A nanobody against a DUF2384 domain protein

How can a few antibody loops hold a surface that is part greasy helix and part polar loop? The site on this DUF2384 domain-containing protein from Oxalobacteraceae poses that problem. Its aromatic and aliphatic side chains need covering, while its exposed backbone and an acidic side chain need hydrogen-bond partners to replace the water they lose.

Target: MTSATASKIPLPELESAIETLAIQVFKMVQESGNPAGFDASSWVRHWIHLPLPALGGKTPASYLSSSEGRRFISNVLAMTQSGAYA

Starting nanobody: QVQLVESGGGLVQAGGSLRLSCAASGSIDGIDRMGWYRQAPGKERELVAAIDLYSDSTYYADSVKGRFTISRDNAKNTVYLQMNSLKPEDTAVYYCAADEPLFGKTYWGQGTQVTVSS

The two are predicted to dock like this:
């Protein structure tokens, strides 16, 4: 049996991915303004279920089952803020 | 675009109370946080209180903790600031703010004057 098959997305690993994204979001808000009264974890839980045009209408949650997908979504999230420089 | 309309400011004696209201209208999708800032003459605008619109997590400046309470009414897209035990040092123009923190974008109200006399 392979460890990759046994490591498919159990709920604790999904929660860890959400926590990692929340840390990223908190830092982005901290760098761009004032994080007081902003709940990054709640924002991520809401955001990962939104259909995004950048994903062809798919949700960020649909990519979180693999490390490649999680890295991709982290990059999408980072690019969301870069629109402020365009 | 988001429009913010503040109300409830005025003149009050020290120890008194006021309740500020801020109604948000327009394209409110994407607004994650609302709050109140204040600016006294010759001072920088400072954050007084904020509330996260998804979780209701709140923030208060140390100078107002225990005296001010931020709350909201989801059905009306309205936030309130209940200000109790007011002091002359609370005298300022109070501004409602609504923002999309991830984008660094903040919408501001026009401000409402609060004056606390001794």
């Amino acid at each position: 049996m392979t460890s990759a098959t046994a490591s498919k997305i159990p709920l604790p690993e999904l929660e860890s991915a959400i926590e990692t994204l929340a840390i990223q979001v908190f830092k982005m808000v901290q760098e761009s303004g004032n994080p007081a009264g902003f709940d990054a974890s709640s924002w991520v839980r809401h955001w990962i279920h939104l259909p995004l045009p950048a994903l062809g209408g798919k949700t960020p949650a649909s990519y979180l089952s693999s490390s490649e997908g999680r890295r991709f979504i982290s990059n999408v999230l980072a690019m969301t803020q870069s629109g402020a420089y365009a | 675009q988001v429009q913010l309309v503040e109300s409830g400011g005025g003149l009050v004696q020290a120890g008194g109370s006021l309740r500020l209201s801020c109604a948000a209208s327009g394209s409110i999708d994407g607004i994650d946080r609302m709050g109140w800032y204040r600016q006294a003459p010759g001072k920088e605008r400072e954050l007084v209180a904020a509330i996260d619109l998804y979780s209701d997590s709140t923030y208060y400046a140390d100078s107002v903790k225990g005296r001010f309470t931020i709350s909201r009414d989801n059905a009306k897209n309205t936030v309130y600031l209940q200000m109790n035990s007011l002091k002359p040092e609370d005298t300022a123009v109070y501004y409602c703010a609504a923002d999309e923190p991830l984008f660094g974008k903040t919408y501001w109200g026009q401000g409402t004057q609060v004056t606390v006399s001794s």

Residues are numbered sequentially along each chain, not by an antibody scheme. Every structure and every shift in binding here is computed, and none has been checked by experiment.

At the start, the binder's CDR1 and CDR2 loops meet the target loop from Asn34 to Asp39 and the neighboring Trp43 and His46, while CDR3 reaches the target's Met28, Val29, Phe38, Trp43, Thr80 and Gln81. Each mutant is made from, and compared with, the working design, meaning the best one so far.

1. Q: What does S55Q do in CDR2? A: It is predicted to diminish binding sharply. The binder's Ser55 sits against the target's Asp39 and hydrogen-bonds to it, and with glutamine the model finds no reliable complex. Glutamine can donate hydrogen bonds too, so its extra length is the likely trouble.

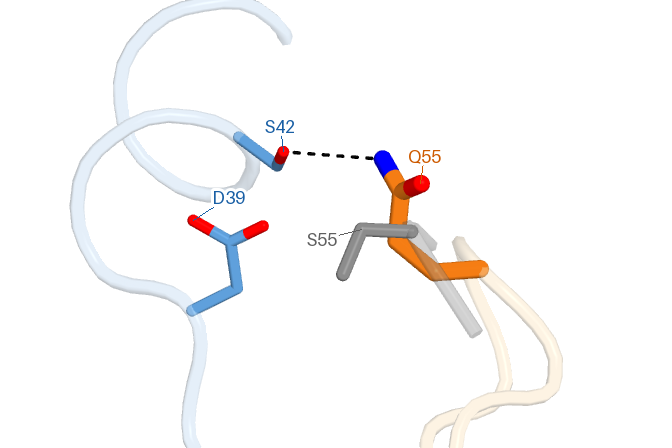
S55Q beside target Asp39 and Ser42, with the old side chain gray, the new one orange and target residues blue. Here and below, any dashes link polar atoms that lie close in one sampled model; the text follows the consensus of the predictions, so the two can differ.

2. Q: How does D32S/L102Y, spanning CDR1 and CDR3, fare? A: It comes out ahead in the prediction and becomes the working design. Binder Ser32 still touches target Phe38 and Trp43, without the aspartate's hydrogen bond to Trp43. Binder Leu102 lay on target Met28, Val29 and Trp43; tyrosine instead lies against Trp43, Trp47, Leu52, Val76, Leu77 and Thr80, hydrogen-bonding to the last. Binder Asp29 and Gly30 also gain backbone hydrogen bonds to target His46 and Trp43. A ring with a polar tip plausibly suits this mostly greasy patch, but neither substitution can take sole credit.

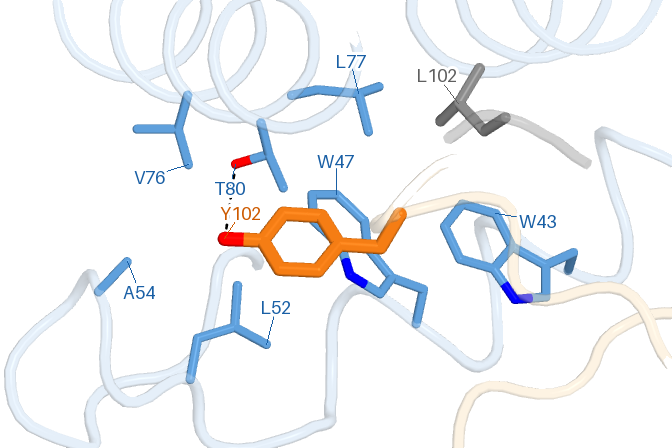
L102Y among target Trp43, Trp47, Leu52, Val76, Leu77 and Thr80, with the old binder laid onto the new pose.

3. Q: And if CDR1 takes S32W? A: The mutant is far less likely to bind, by the model. The binder's small Ser32 fits against target Phe38 and Trp43, whereas tryptophan yields no trustworthy arrangement. There is probably no room for an indole beside those rings.

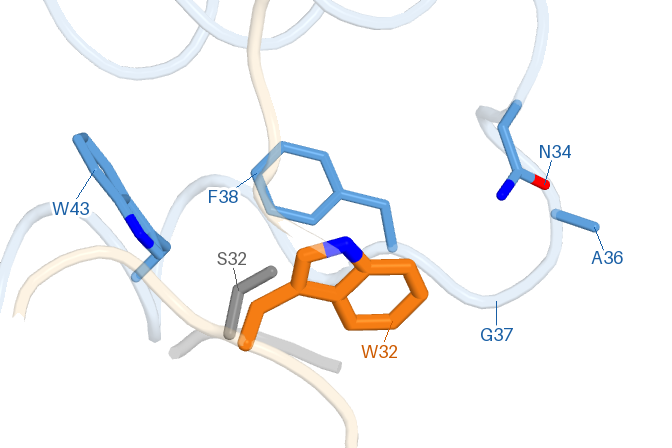
S32W near target Phe38 and Trp43.

4. Q: What follows from D29Y, earlier in the same loop? A: A large predicted loss. Binder Asp29 touches target Leu50 and hydrogen-bonds to His46 through its backbone. Tyrosine could in principle do both, so the contacts do not explain why the mutant cannot be placed with confidence.

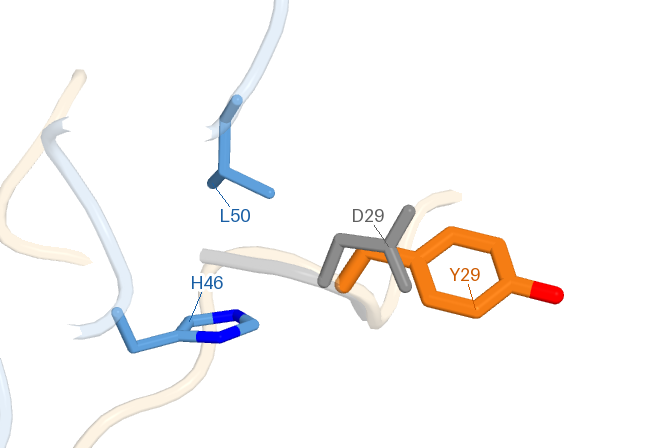
D29Y near target His46 and Leu50, with the mutant laid onto the earlier pose.

5. Q: How does CDR1 respond to G30L/R33N? A: The pair comes out far behind in the prediction. Binder Leu30 keeps the glycine's backbone bond to target Trp43 and adds contact with Trp47 and Leu50. But binder Arg33 hydrogen-bonded to the backbone of target Asn34 and Ala36 and lay along Pro35, Gly37 and Phe38, while asparagine only grazes that loop. Binder Tyr102 also loses its bond to target Thr80. The lost reach of arginine is a plausible cause, though it is not isolated.

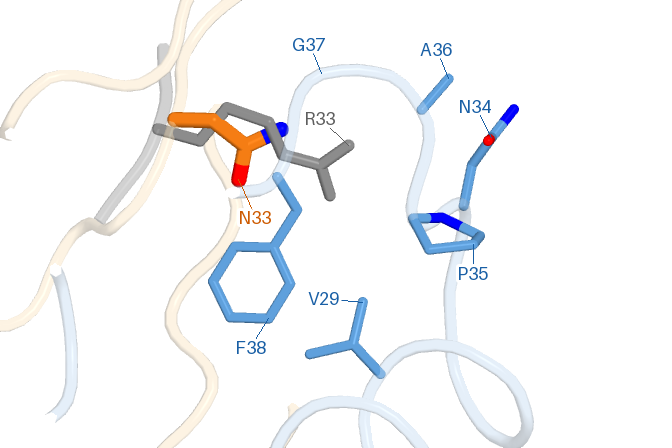
R33N beside the target loop from Asn34 to Phe38.

6. Q: What about P101K/Y102L in CDR3? A: Binding is predicted to diminish greatly. Binder Pro101 rests on target Phe38 and Trp43, and Tyr102 covers the adjoining greasy patch; the mutant has no credible docking. The starting design accommodated Leu102, so suspicion falls on lysine's charge among aromatic rings.

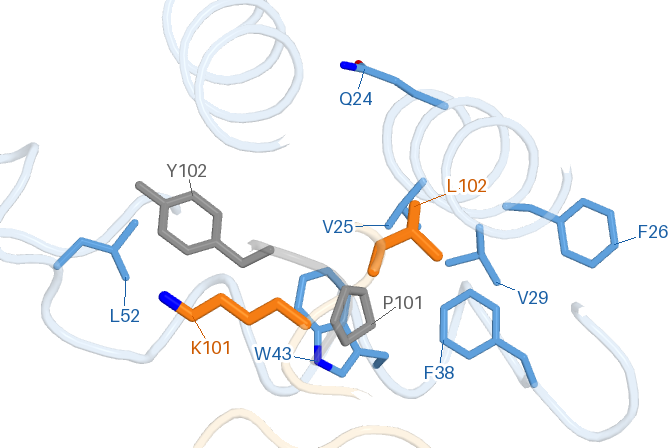
P101K/Y102L near target Val25, Val29, Phe38 and Trp43, with the mutant laid onto the earlier pose.

7. Q: Where does D52V/S55V in CDR2 lead? A: To a heavy predicted loss. Binder Asp52 hydrogen-bonded to the backbone of target Asp39, and Ser55 also bonded to that residue. Valine side chains can do neither. The nanobody is modelled in another position altogether, with the valines against target Ile9, Leu11, Ile18 and Glu19, which suggests that the polar pair helps locate it.

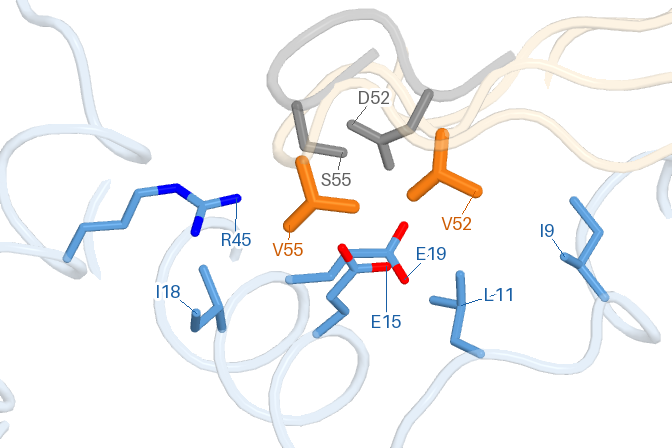
D52V/S55V near target Ile9, Leu11, Ile18 and Glu19, with the old binder laid onto the new pose.

8. Q: What happens with Y59P at the end of CDR2? A: By the model, binding becomes much less likely. Binder Tyr59 leans on target Ala36, and the proline mutant settles into no dependable complex. Proline removes the ring and a backbone NH, so it may disturb the nanobody's own strand as well as the contact.

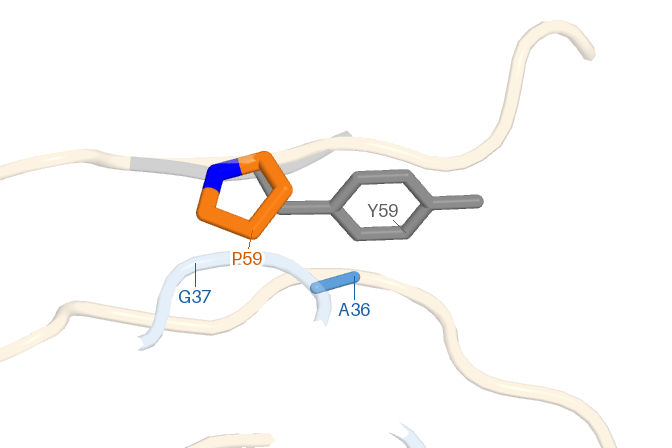
Y59P near target Ala36 and Gly37, with the mutant laid onto the earlier pose.

9. Q: How does S55L/F103Y, across CDR2 and CDR3, compare? A: It falls well behind in the prediction. Binder Ser55 bonded to target Asp39 and Phe103 touched target Thr80; now the placement is uncertain. Leucine is bulkier than serine and offers a carboxylate no partner, which fits the glutamine result, although Tyr103 may contribute.

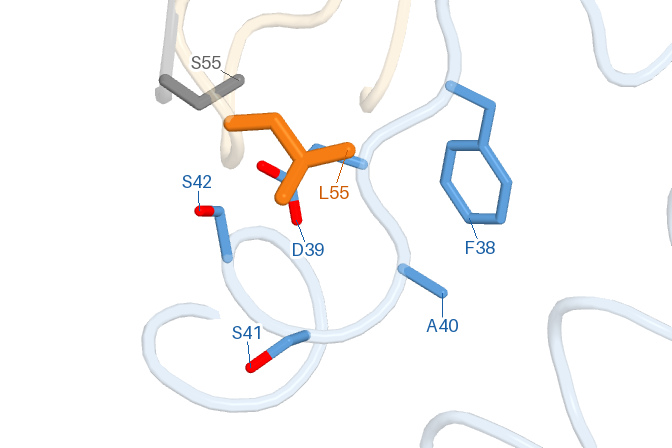
S55L near target Asp39 and Ser42, with the mutant laid onto the earlier pose.

10. Q: What is the effect of G30S/R33E in CDR1? A: A steep predicted loss, with no convincing complex. Binder Gly30 bonded through its backbone to target Trp43, and Arg33 to the target loop. Glutamate cannot donate hydrogen bonds to backbone carbonyls as arginine can. Serine may also restrict a turn that glycine allows.

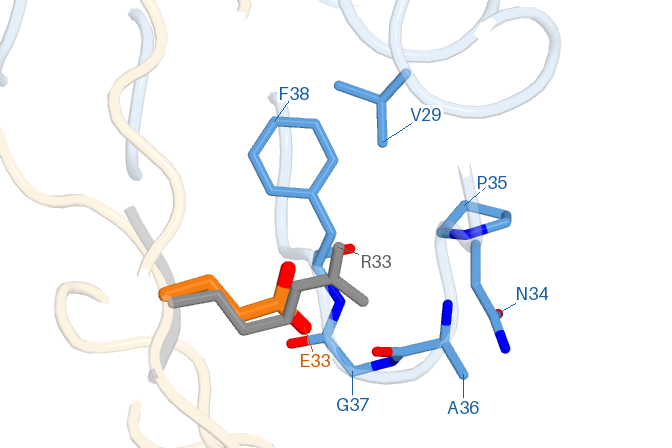
R33E near target Asn34, Ala36 and Phe38, with the mutant laid onto the earlier pose.

11. Q: What does Y102W do in CDR3? A: It comes out behind in the prediction. Tryptophan keeps target Trp43 and Leu77 but leaves Trp47, Leu52, Val76 and Thr80 for Val25, Met28 and Gln81, bonding to Gln81 through its backbone. Binder Asp29 and Gly30 lose their contacts too. The larger ring apparently seats differently, and its new contacts do not seem to repay the old.

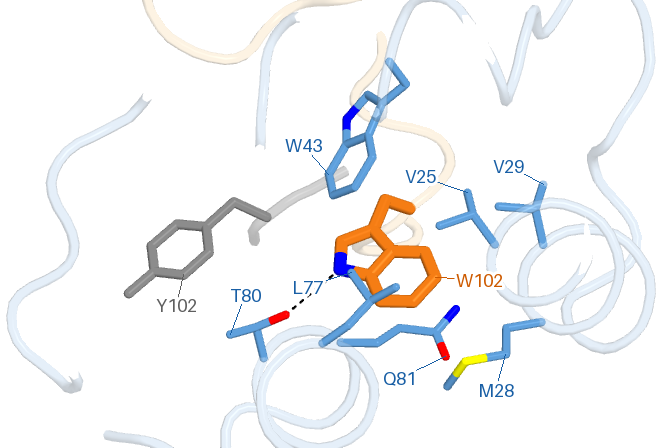
Y102W among target Val25, Met28, Trp43, Leu77 and Gln81, with the old binder laid onto the new pose.

12. Q: And G104S, further along CDR3? A: Predicted binding is essentially unchanged, so glycine stays. Binder Gly104 only brushes target Gln81, while serine hydrogen-bonds to it. A bond at the rim may gain little over the bonds both partners already make with water.

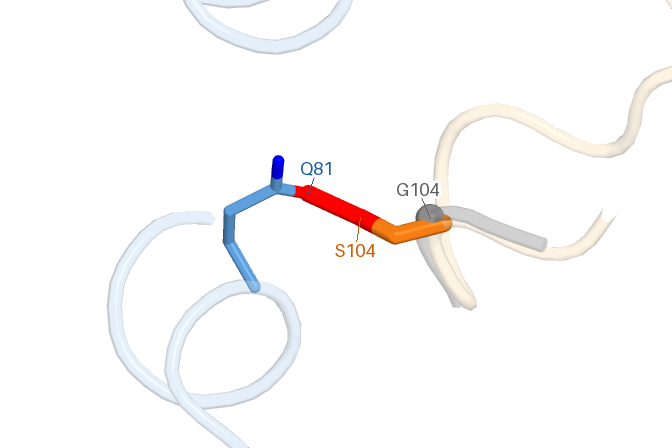
G104S beside target Gln81.

13. Q: How does CDR2 take D52R? A: The substitution is predicted to diminish binding severely. Arginine might seem a natural partner for target Asp39, but binder Asp52 bonds to that residue's backbone, presumably accepting from its NH. Arginine is a long donor, ill suited to that job, and no reliable docking emerges.

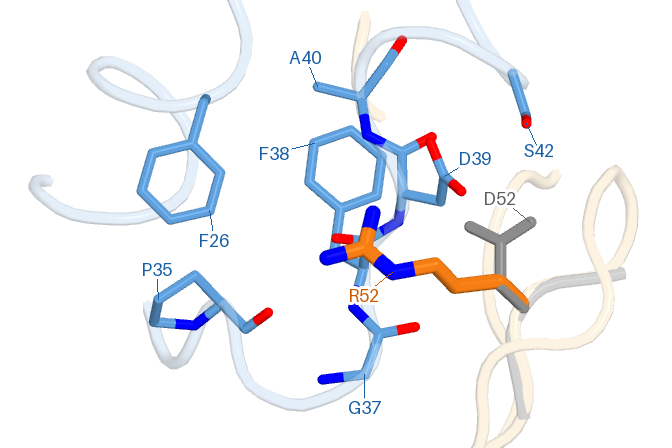
D52R near target Gly37, Phe38 and Asp39, with the mutant laid onto the earlier pose.

14. Q: What comes of R33T/P101M, in CDR1 and CDR3? A: This mutant is much less likely to bind, by the model, which cannot place it securely. Threonine is probably too short for the bonds from binder Arg33 to target Asn34 and Ala36. Methionine may be too long for the place Pro101 holds on target Phe38 and Trp43. Either could be responsible.

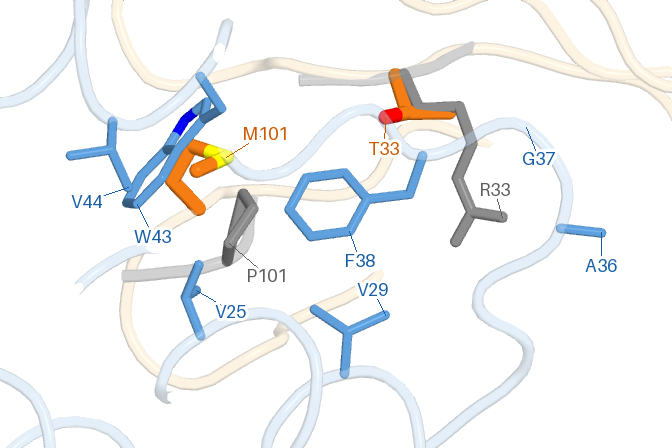
R33T/P101M near target Val29, Ala36, Phe38 and Trp43, with the mutant laid onto the earlier pose.

15. Q: What does S57R do in CDR2? A: It is predicted to boost binding, and it joins the working design. Binder Ser57 by now scarcely reaches target Gly37. Arginine lies along Gly37 and Asp39, hydrogen-bonds to the Phe38 backbone and forms a salt bridge with Asp39. Its length and charge appear to suit this spot, even though binder Phe103 slips off target Thr80.

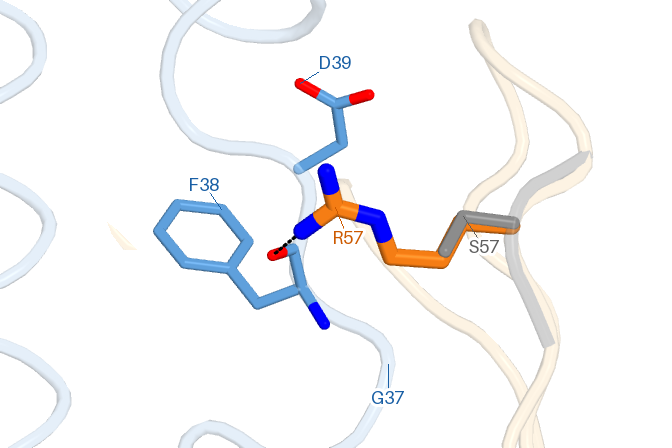
S57R beside target Gly37, Phe38 and Asp39.

16. Q: How about E100Q in CDR3? A: It comes out level in the prediction and is not kept. Binder Glu100 hardly meets target Trp43, whereas glutamine rests against it, as Tyr54 now does. Meanwhile binder Asp29 and Gly30 let go of the target. These shifts may cancel, or may simply matter little.

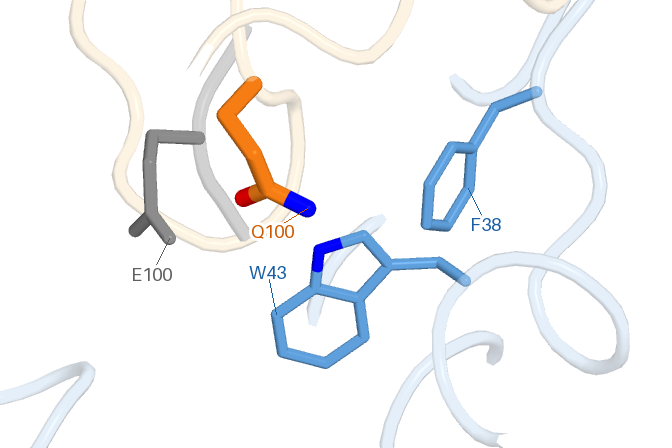
E100Q near target Phe38 and Trp43.

17. Q: What results from R57T/G104T, in CDR2 and CDR3? A: A large predicted loss, with no well-defined complex. Threonine cannot make the salt bridge from binder Arg57 to target Asp39. Yet serine was tolerated there, so branching may matter, either at 57 or at 104, where the binder's glycine backbone was bonding to target Gln81.

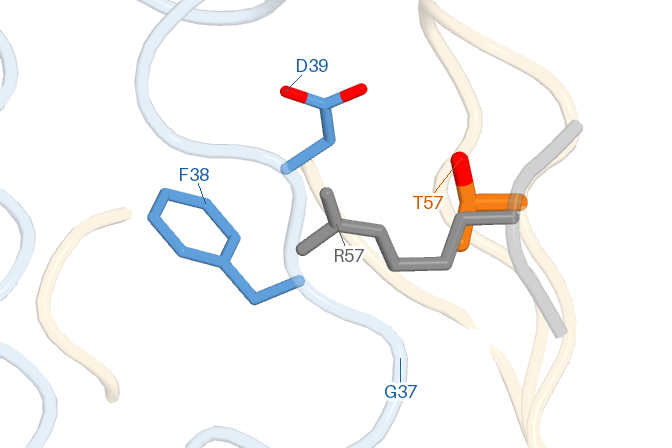
R57T beside target Gly37, Phe38 and Asp39.

18. Q: How does S32Y/R33N in CDR1 fare? A: It lands far behind in the prediction, and its position on the target is unresolved. Tyrosine probably crowds target Phe38 and Trp43 where binder Ser32 fitted, as inferred for tryptophan. Asparagine again gives up the reach of Arg33 toward the target backbone.

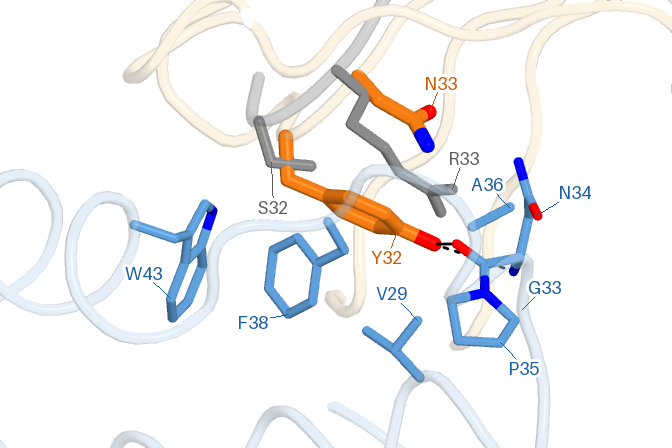
S32Y/R33N near target Asn34, Ala36, Phe38 and Trp43.

19. Q: What does P101V/Y102V do in CDR3? A: It is more likely to bind, by the model, and becomes the working design. Binder Val101 covers target Val29 and Phe38, where proline covered Phe38 and Trp43. Val102 gives up the tyrosine's broad patch and sits on Phe38 and Trp43. Binder Tyr54 gains target Trp43, while Asp29 and Gly30 disengage. Two compact hydrophobic side chains may nest well around those rings, but the contacts alone do not explain the gain, and neither valine is tested separately.

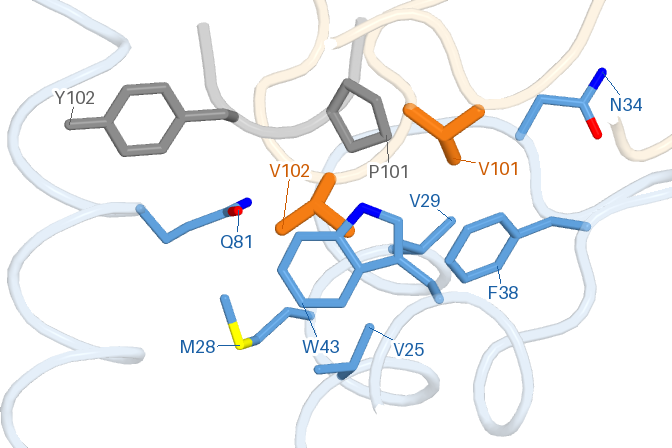
P101V/Y102V near target Val29, Phe38 and Trp43, with the old binder laid onto the new pose.

That mutant is the best overall. It carries D32S/S57R/P101V/L102V relative to the start and comes out far ahead of it in the prediction, although the modelled interface is only moderately certain.

Final nanobody: QVQLVESGGGLVQAGGSLRLSCAASGSIDGISRMGWYRQAPGKERELVAAIDLYSDRTYYADSVKGRFTISRDNAKNTVYLQMNSLKPEDTAVYYCAADEVVFGKTYWGQGTQVTVSS

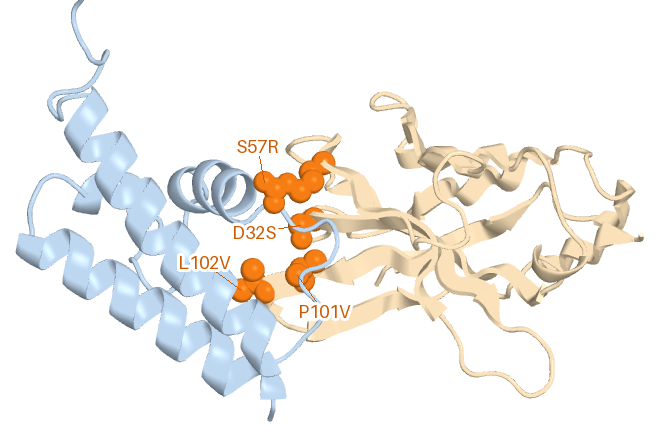
The final complex, with the target pale blue, the binder pale orange and side chains that differ from the start as orange spheres.

So what does this target want? On its polar loop, the predictions favor hydrogen-bond partners of the right length. Binder Arg33 reaches the backbone of target Asn34 and Ala36, short Asp52 and Ser55 hold target Asp39, and Arg57 lies against Asp39 while bonding to the target's Phe38 backbone. Binder Tyr59 covers target Ala36, and Tyr54 meets target Ser42, Trp43 and His46, though it is never varied.

Over the target's Val29, Phe38 and Trp43, the predictions favor compact hydrophobic residues at binder positions 101 and 102, with Phe103 on target Thr80. Tyrosine at 102 offers another workable fit.

They disfavor large rings at binder positions 29 and 32, a longer side chain at 55, arginine at 52, proline at 59 and tryptophan at 102. Replacing Arg33, or putting lysine or methionine at 101, also looks costly, though that evidence comes only from paired substitutions. An extra contact at 100 or 104 brings no clear predicted gain.